# Reading a Binder Interface on a PadR-Family Transcriptional Regulator

The most distinctive residue of this site was a tyrosine at the start of a target helix, its aromatic ring open to a binder and a lysine close by. Around it lay a second helix with a greasy face and a pair of strands rich in arginine. The target was a PadR family transcriptional regulator from *Streptosporangium* sp. 'caverna', a member of a family of DNA-binding proteins. Every structure and every outcome described here came from a prediction model; nothing was measured at the bench.

Target sequence: MVKMTEATYFILVALLQEPLHGYGIIKRAHEQSSGEVRLPVGTLYSALDRLSETGWVKVEREEIVNGRPRRYYRITDEGVTAVRAEAVRLQRAAFLVIRQIAVMGA

Starting minibinder sequence: SKKKEKKVKKLIDKIFDKAEKKLFKIADKALKKNKKNKKYLKKNVEQILGNAKDDAKESVAKNPEEALKEAKKMAKMFFAQFLEFILELKNNQ

The tyrosine is the target's Tyr23. In the starting model, helix 2 of the binder ran past it and on to the strand arginines Arg68 and Arg70, while helix 3 covered Val41 and Gly42 on the second target helix. Each mutant below was compared with the template, meaning the best design so far.

## p.Asp54Trp

This mutant ranked lower than the template, which stayed unchanged. Asp54, on binder helix 2, had hydrogen-bonded to the target's Asn66 and formed salt bridges with Arg68 and Arg70. The model could not place Trp54 with confidence, so no new contacts can be read. The likely reason is charge: tryptophan is bulky and neutral, and cannot pair with two arginines as aspartate does.

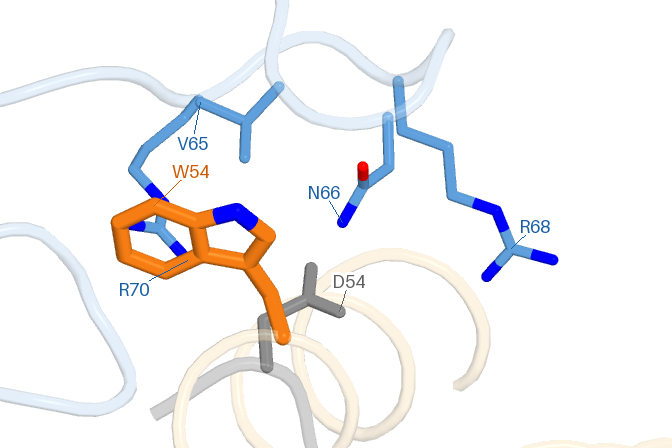
Close-up of p.Asp54Trp, with the old side chain in gray, the new one in orange and target residues Val65, Asn66, Arg68 and Arg70 in blue. In every panel, a dashed line is a polar contact in that particular model; only those that persist from model to model count as bonds in the text.

## p.Asp55Tyr

With the next residue along helix 2 changed, the modelled interface deteriorated, and the template was kept. Asp55 had rested against the target's Tyr23 and formed a salt bridge with Lys27. Tyr55 had no reliable placement in the model. Tyrosine could in principle stack on another aromatic ring, but it carries no negative charge for Lys27, which probably cost more than the ring could return.

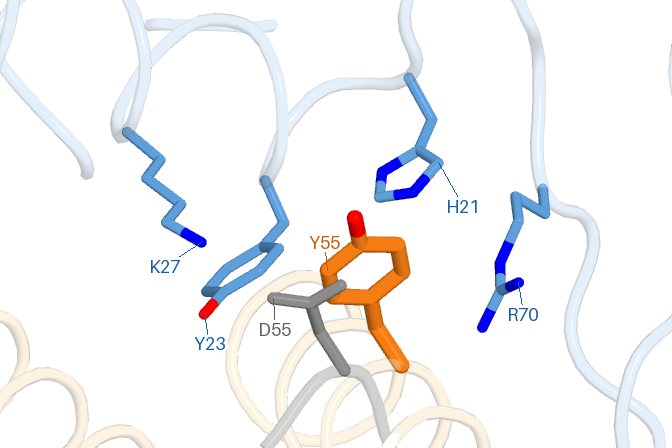
Close-up of p.Asp55Tyr near target residues His21, Tyr23, Lys27 and Arg70.

## p.Ile48Val

This mutant ranked level with the template, and the mutation was not carried forward. Ile48, on helix 2, had packed against the target's Ile26 and Tyr45. Val48 was not positioned confidently, so its contacts remain unknown. Valine is only slightly smaller than isoleucine and just as hydrophobic, which may be why the prediction hardly moved.

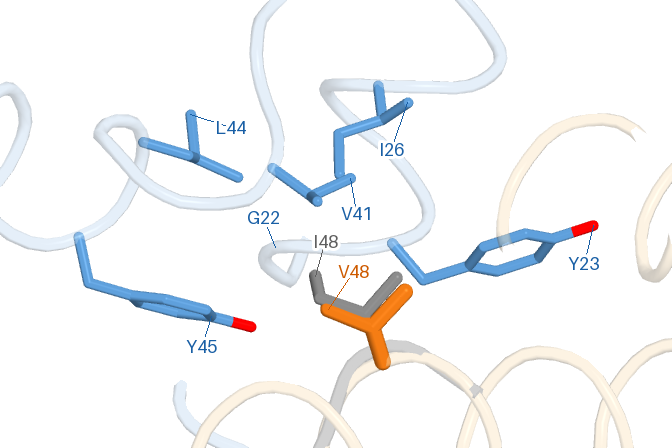
Close-up of p.Ile48Val near target residues Gly22, Tyr23, Ile26, Val41, Leu44 and Tyr45.

## p.Gln47Ile/p.Gly50Gln

Together these two helix 2 mutations lowered the predicted affinity, and the template stood. Gln47 had lain against the target's Tyr45, while the backbone of Gly50 had hydrogen-bonded to Arg68. Neither replacement was modelled with confidence. Isoleucine gave up a polar side chain and glutamine added bulk where there had been none; either could have done the harm, and the pair does not say which.

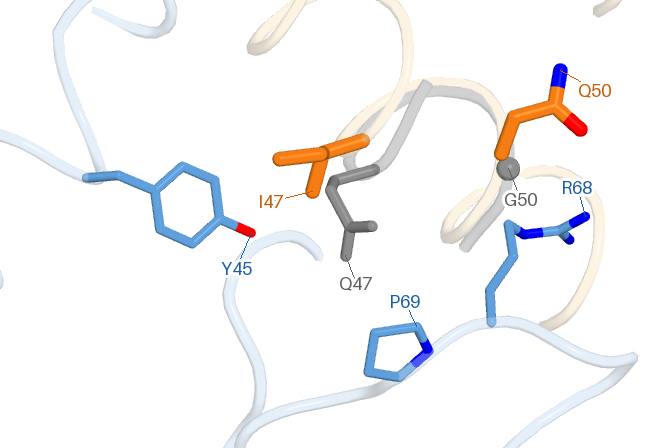
Close-up of p.Gln47Ile/p.Gly50Gln near target residues Tyr45, Arg68 and Pro69.

## p.Gln81Glu

Here the modelled interface improved, and Glu81 entered the template. Gln81, on helix 3, had packed on the target's Arg38 and Val41. Glu81 formed a salt bridge with Arg38, packed on Pro40, and hydrogen-bonded through its side chain to the backbone of Val41. The added negative charge beside an arginine is the simplest explanation.

The binder also shifted in its predicted position, so other contacts changed too. Tyr40 lost its hydrogen bonds to Ser46 and the Gly42 backbone, and Asn44 lost its own to Gly42. In exchange, Asn44 packed on Tyr45 and Gln47 on Pro69, though Lys43 now sat near the like-charged Arg71.

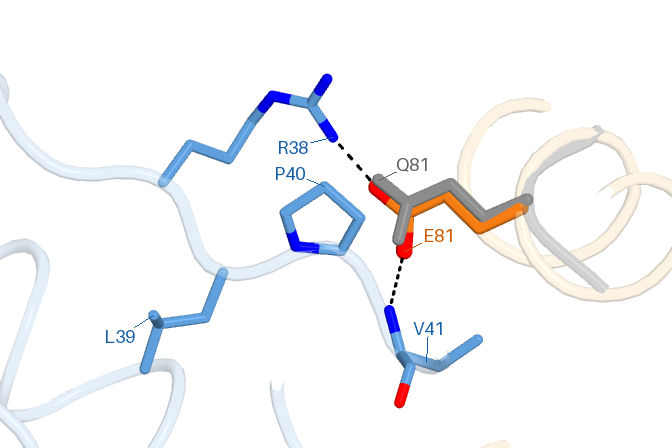
Close-up of p.Gln81Glu, with the old binder laid onto the new pose, near target residues Arg38, Leu39, Pro40 and Val41.

## p.Lys53Ala/p.Glu88Gln

This double mutant ranked higher, and both mutations were carried forward. Lys53, on helix 2, had been held close to the target's Arg68, positive against positive. Ala53 made no lasting contact with the target. Glu88, on helix 3, had touched Gly42 only marginally, and Gln88 did the same. Relief of the repulsion at position 53 is a plausible source of the gain, but the two mutations were never separated. Glu46 also came to pack on the target's Pro69.

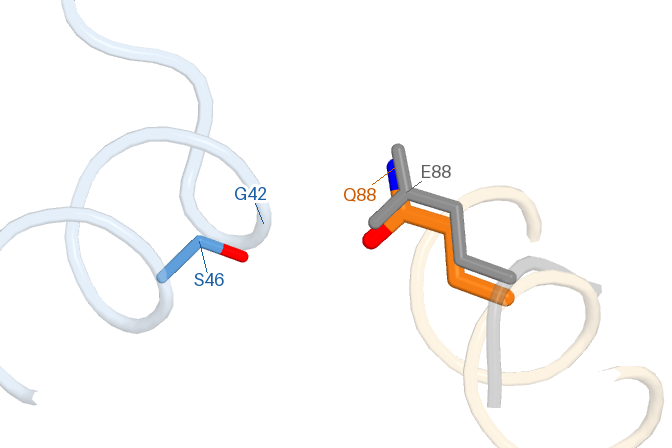
Close-up of p.Glu88Gln near target residues Gly42 and Ser46.

## p.Glu46Lys

The predicted affinity decreased by a large margin, and Glu46 was retained. The contact list alone would not have suggested this: Glu46 had packed on the target's Pro69, Lys46 did so as well, and Tyr40 even gained packing on Tyr45. What changed was the sign of the charge. A lysine on this arginine-rich side of the target probably met an unfavourable electrostatic environment.

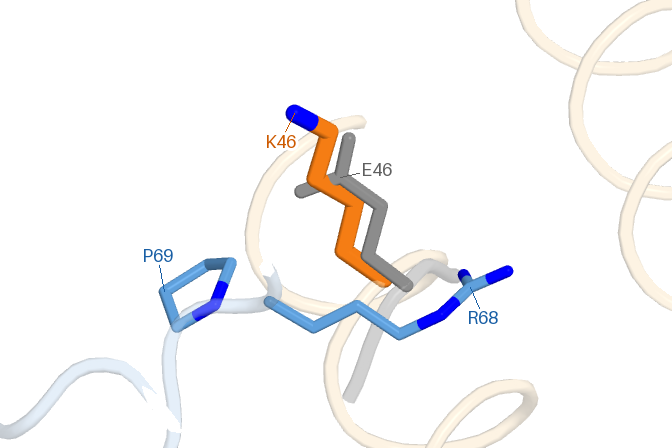
Close-up of p.Glu46Lys near target residues Arg68 and Pro69.

## p.Gln47Leu

This mutant ranked far below the template, which did not change. Gln47 now packed on the target's Pro69 and Arg70; Leu47 packed on Pro69 and Arg71 instead. Phe85, on helix 3, lost its packing on Tyr45. Leucine is close to glutamine in size but has no polar group, perhaps a poor match for a surface lined with arginines. Even so, the listed contacts do not fully account for so large a drop.

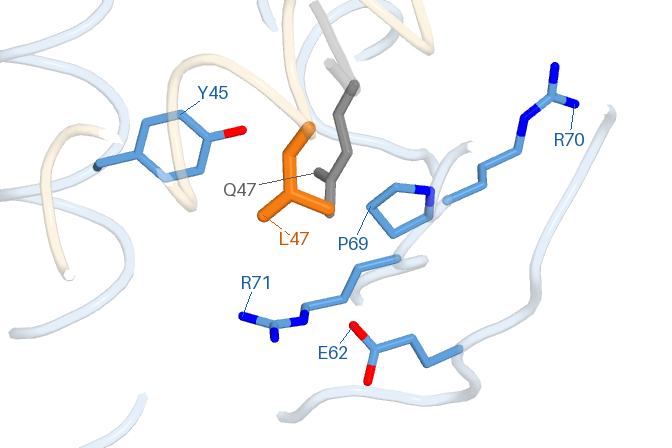
Close-up of p.Gln47Leu near target residues Tyr45, Glu62, Pro69, Arg70 and Arg71.

## p.Asn51Glu

The modelled interface deteriorated, and Asn51 stayed in the template. Asn51 had hydrogen-bonded to the target's His21 and Arg70 and packed on His21 and Tyr23. Glu51 still met His21 and gained hydrogen bonds to Tyr45 and to the backbones of Gly22 and Tyr23, but its contact with Arg70 was gone.

The whole pose had moved. Asn44 regained its hydrogen bond to the Gly42 backbone, Gln47 packed on Tyr45 and Asp54 on Val65, while Tyr40 lost a hydrogen bond to the target's Asp49 and Glu46 left Pro69. One possible reading is that an acid here gains little when it is not beside Arg70, but the contacts do not settle the matter.

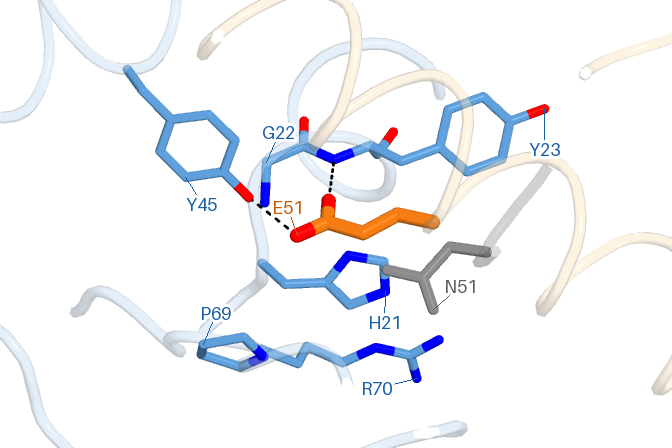
Close-up of p.Asn51Glu near target residues His21, Gly22, Tyr23, Tyr45, Pro69 and Arg70.

## p.Asp17Tyr/p.Asn44Trp

This pair ranked higher than the template, and both mutations were kept. Asp17, on helix 1, had formed a salt bridge with the target's Arg68, whereas Tyr17 made only slight contact with it. Asn44, on helix 2, had packed on Tyr45. Trp44 packed on both Leu44 and Tyr45 and hydrogen-bonded through its side chain to the backbone of Val41.

Some contacts disappeared: Tyr40 with Asp49, Ile48 with Tyr45, and Phe85 with Val41. The large aromatic surface of Trp44 is the likelier contributor, since Tyr17 replaced a salt bridge with very little, but no single mutant tested this.

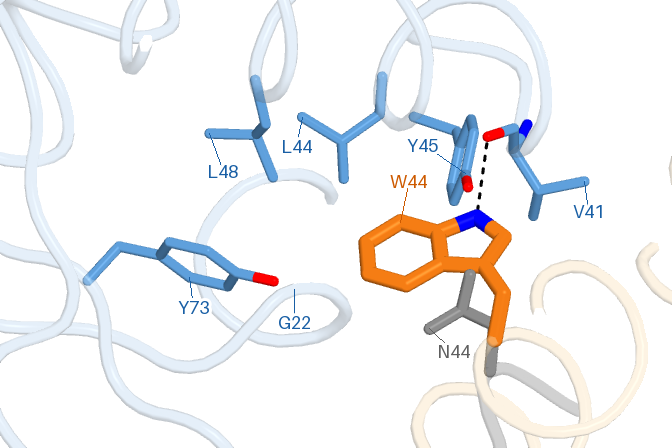
Close-up of p.Asn44Trp near target residues Gly22, Val41, Leu44, Tyr45, Leu48 and Tyr73.

## p.Asp55Trp/p.Glu81Asp

The predicted affinity fell sharply, and neither mutation was adopted. Asp55 had hydrogen-bonded to and packed on the target's Tyr23 while pairing with Lys27. Glu81 had held its salt bridge with Arg38, its packing on Pro40 and its hydrogen bond to the Val41 backbone. Neither new side chain was confidently placed. Tryptophan removed a charge, as tyrosine had at the same position, and aspartate kept the charge on a shorter side chain that may not have reached as well. Their shares of the loss cannot be divided.

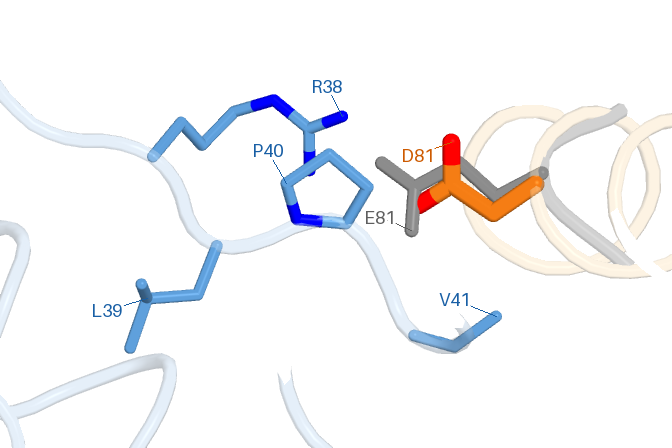
Close-up of p.Glu81Asp, with the mutant laid onto the earlier design's pose, near target residues Arg38, Leu39, Pro40 and Val41.

## p.Phe82Ile

This mutant ranked lower, and Phe82 remained. On helix 3, both Phe82 and Ile82 packed on the target's Val41, and the model even added packing of Trp44 on Val41 and of Gln47 on Arg70. The lists therefore do not show a clear defect. Isoleucine is smaller and lacks an aromatic ring, so it may have filled the space against Val41 less fully.

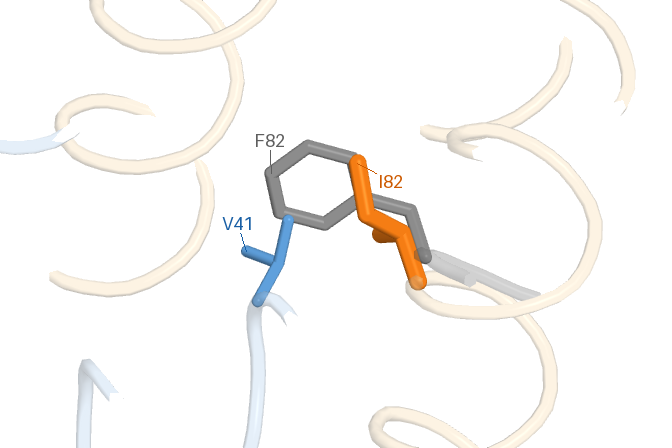
Close-up of p.Phe82Ile near target residue Val41.

## p.Glu20Leu/p.Phe78Trp

The modelled interface deteriorated greatly, and the template was left as it was. Glu20, on helix 1, had paired with the target's Arg68, and Phe78, on helix 3, had packed on Tyr23 and Val41. Neither replacement had a confident position. Leucine abolished a charge opposite an arginine, and tryptophan put a larger ring into an occupied spot. Either change, or both, could lie behind the result.

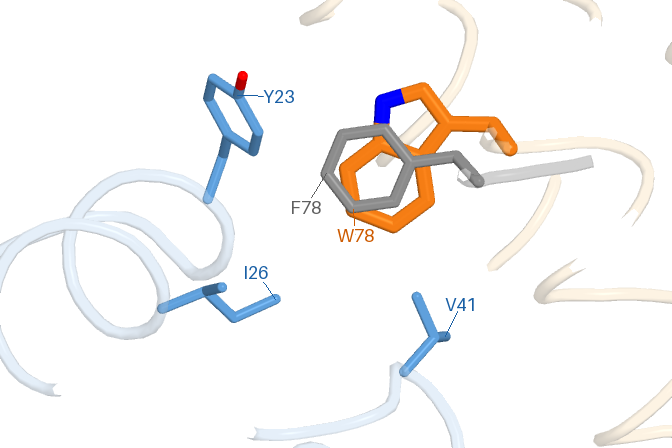
Close-up of p.Phe78Trp near target residues Tyr23, Ile26 and Val41.

## p.Asn51Glu with Tyr17 and Trp44 present

In this template the mutant ranked higher, and Glu51 was carried forward. Asn51 had hydrogen-bonded to the target's His21 and Arg70 and packed on His21, Tyr23 and Arg70. Glu51 kept all of that packing and formed a side-chain hydrogen bond to the backbone of Tyr23. Lys43 also gained packing on Pro69.

In the earlier test of this mutation, Glu51 had lost Arg70; here it stayed against it, where a negative charge should be welcome. The surrounding design had changed as well, so the same mutation could reasonably give a different answer.

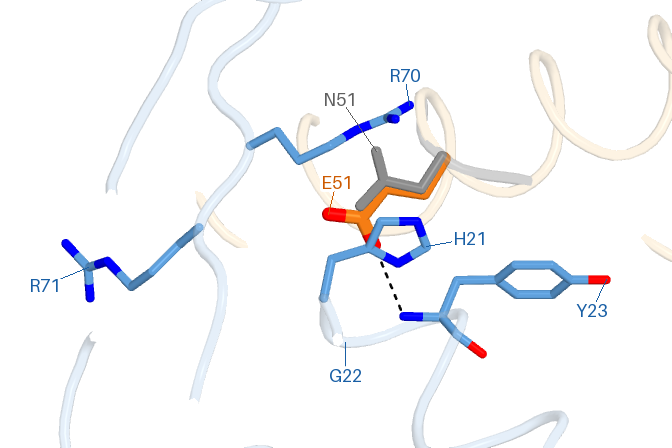
Close-up of p.Asn51Glu near target residues His21, Gly22, Tyr23, Arg70 and Arg71.

## p.Ile48Met/p.Phe82Leu

This double mutant ranked far lower, and the template was unchanged. Ile48 had packed on the target's Gly22, while Met48 reached Gly22, Tyr23 and Val41. Leu82 packed on Val41, as Phe82 had. Glu51 gained hydrogen bonds to His21 and the Gly22 backbone, and Ala52 lost Tyr23. More contacts accompanied a much poorer prediction, so the lists do not explain it. Loss of the ring at position 82 may have contributed, in line with p.Phe82Ile, but the mutations were not tested apart.

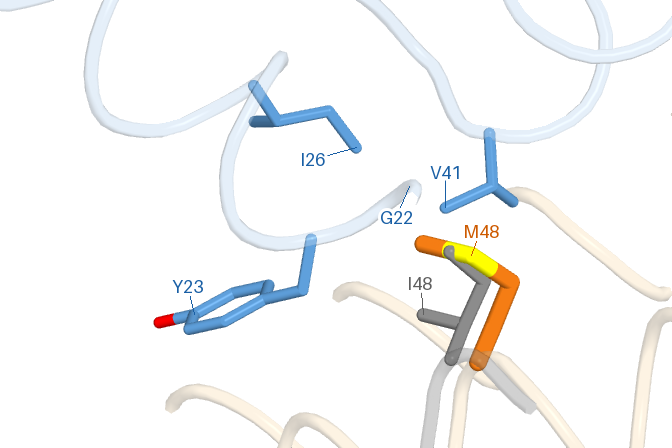
Close-up of p.Ile48Met near target residues Gly22, Tyr23, Ile26 and Val41.

## p.Glu81Lys

The predicted affinity decreased greatly, and Glu81 was retained. Its salt bridge with the target's Arg38, its packing on Pro40 and its hydrogen bond to the Val41 backbone all vanished; Lys81 packed on Ile26 and Val41 instead. The pose moved, and Glu20 lost its salt bridge with Arg68 while Asp54 gained one there. Placing a positive charge where a negative one had paired with arginine is the probable cause.

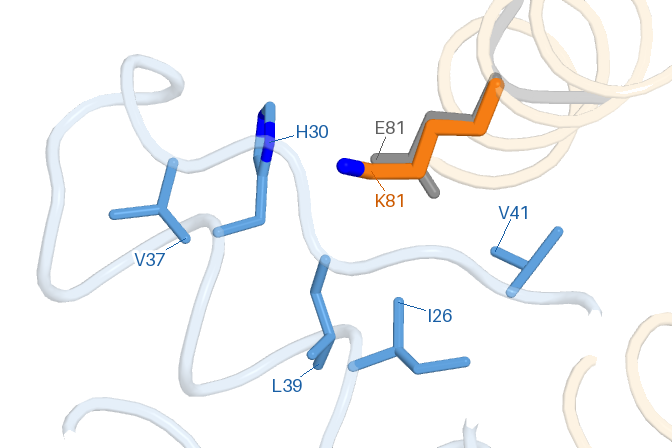
Close-up of p.Glu81Lys, with the old binder laid onto the new pose, near target residues Ile26, His30, Val37, Leu39 and Val41.

## The final design

The best design was the template that carried Tyr17, Trp44, Glu51, Ala53, Glu81 and Gln88. It ranked far higher than the starting design, and the model placed its interface with confidence.

Final minibinder sequence: SKKKEKKVKKLIDKIFYKAEKKLFKIADKALKKNKKNKKYLKKWVEQILGEAADDAKESVAKNPEEALKEAKKMAKMFFAEFLEFILQLKNNQ

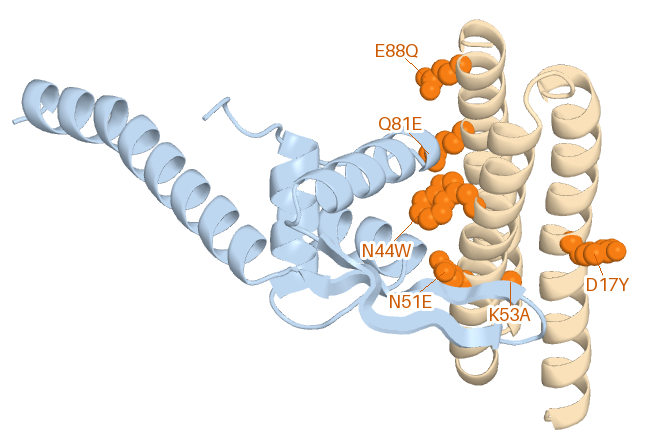
The whole final complex, with the target in pale blue, the binder in pale orange and the side chains that differ from the start as orange spheres.

## What this target wants from a binder

The predictions favor negative charge facing the target's basic residues. Asp54 served Arg70 and Asn66, Asp55 served Lys27 and Tyr23, and Glu81 served Arg38. At position 81, glutamate outranked glutamine and lysine; aspartate was tried only alongside another mutation. Glu20 paired with Arg68, but its importance was never isolated. Glu51 was favored only once Tyr17 and Trp44 were in place, so it should be judged in context.

Toward the target's Val41, Leu44 and Tyr45, the predictions favor aromatic bulk. Phe82 outranked isoleucine, Phe78 held Tyr23 and Val41, and Trp44 arrived with an improvement it shared with Tyr17. Position 48 accepted valine in place of isoleucine without a visible change.

Beside Pro69 and the strand arginines, the predictions favor keeping Gln47 polar and Glu46 acidic. They advise against lysine at 46 or 81 and against swapping the aspartates at 54 and 55 for large aromatics. A small residue at 53 looks preferable to lysine, though that rests on a paired test. Finally, contact lists deserve caution: several mutants kept or gained contacts and still ranked lower.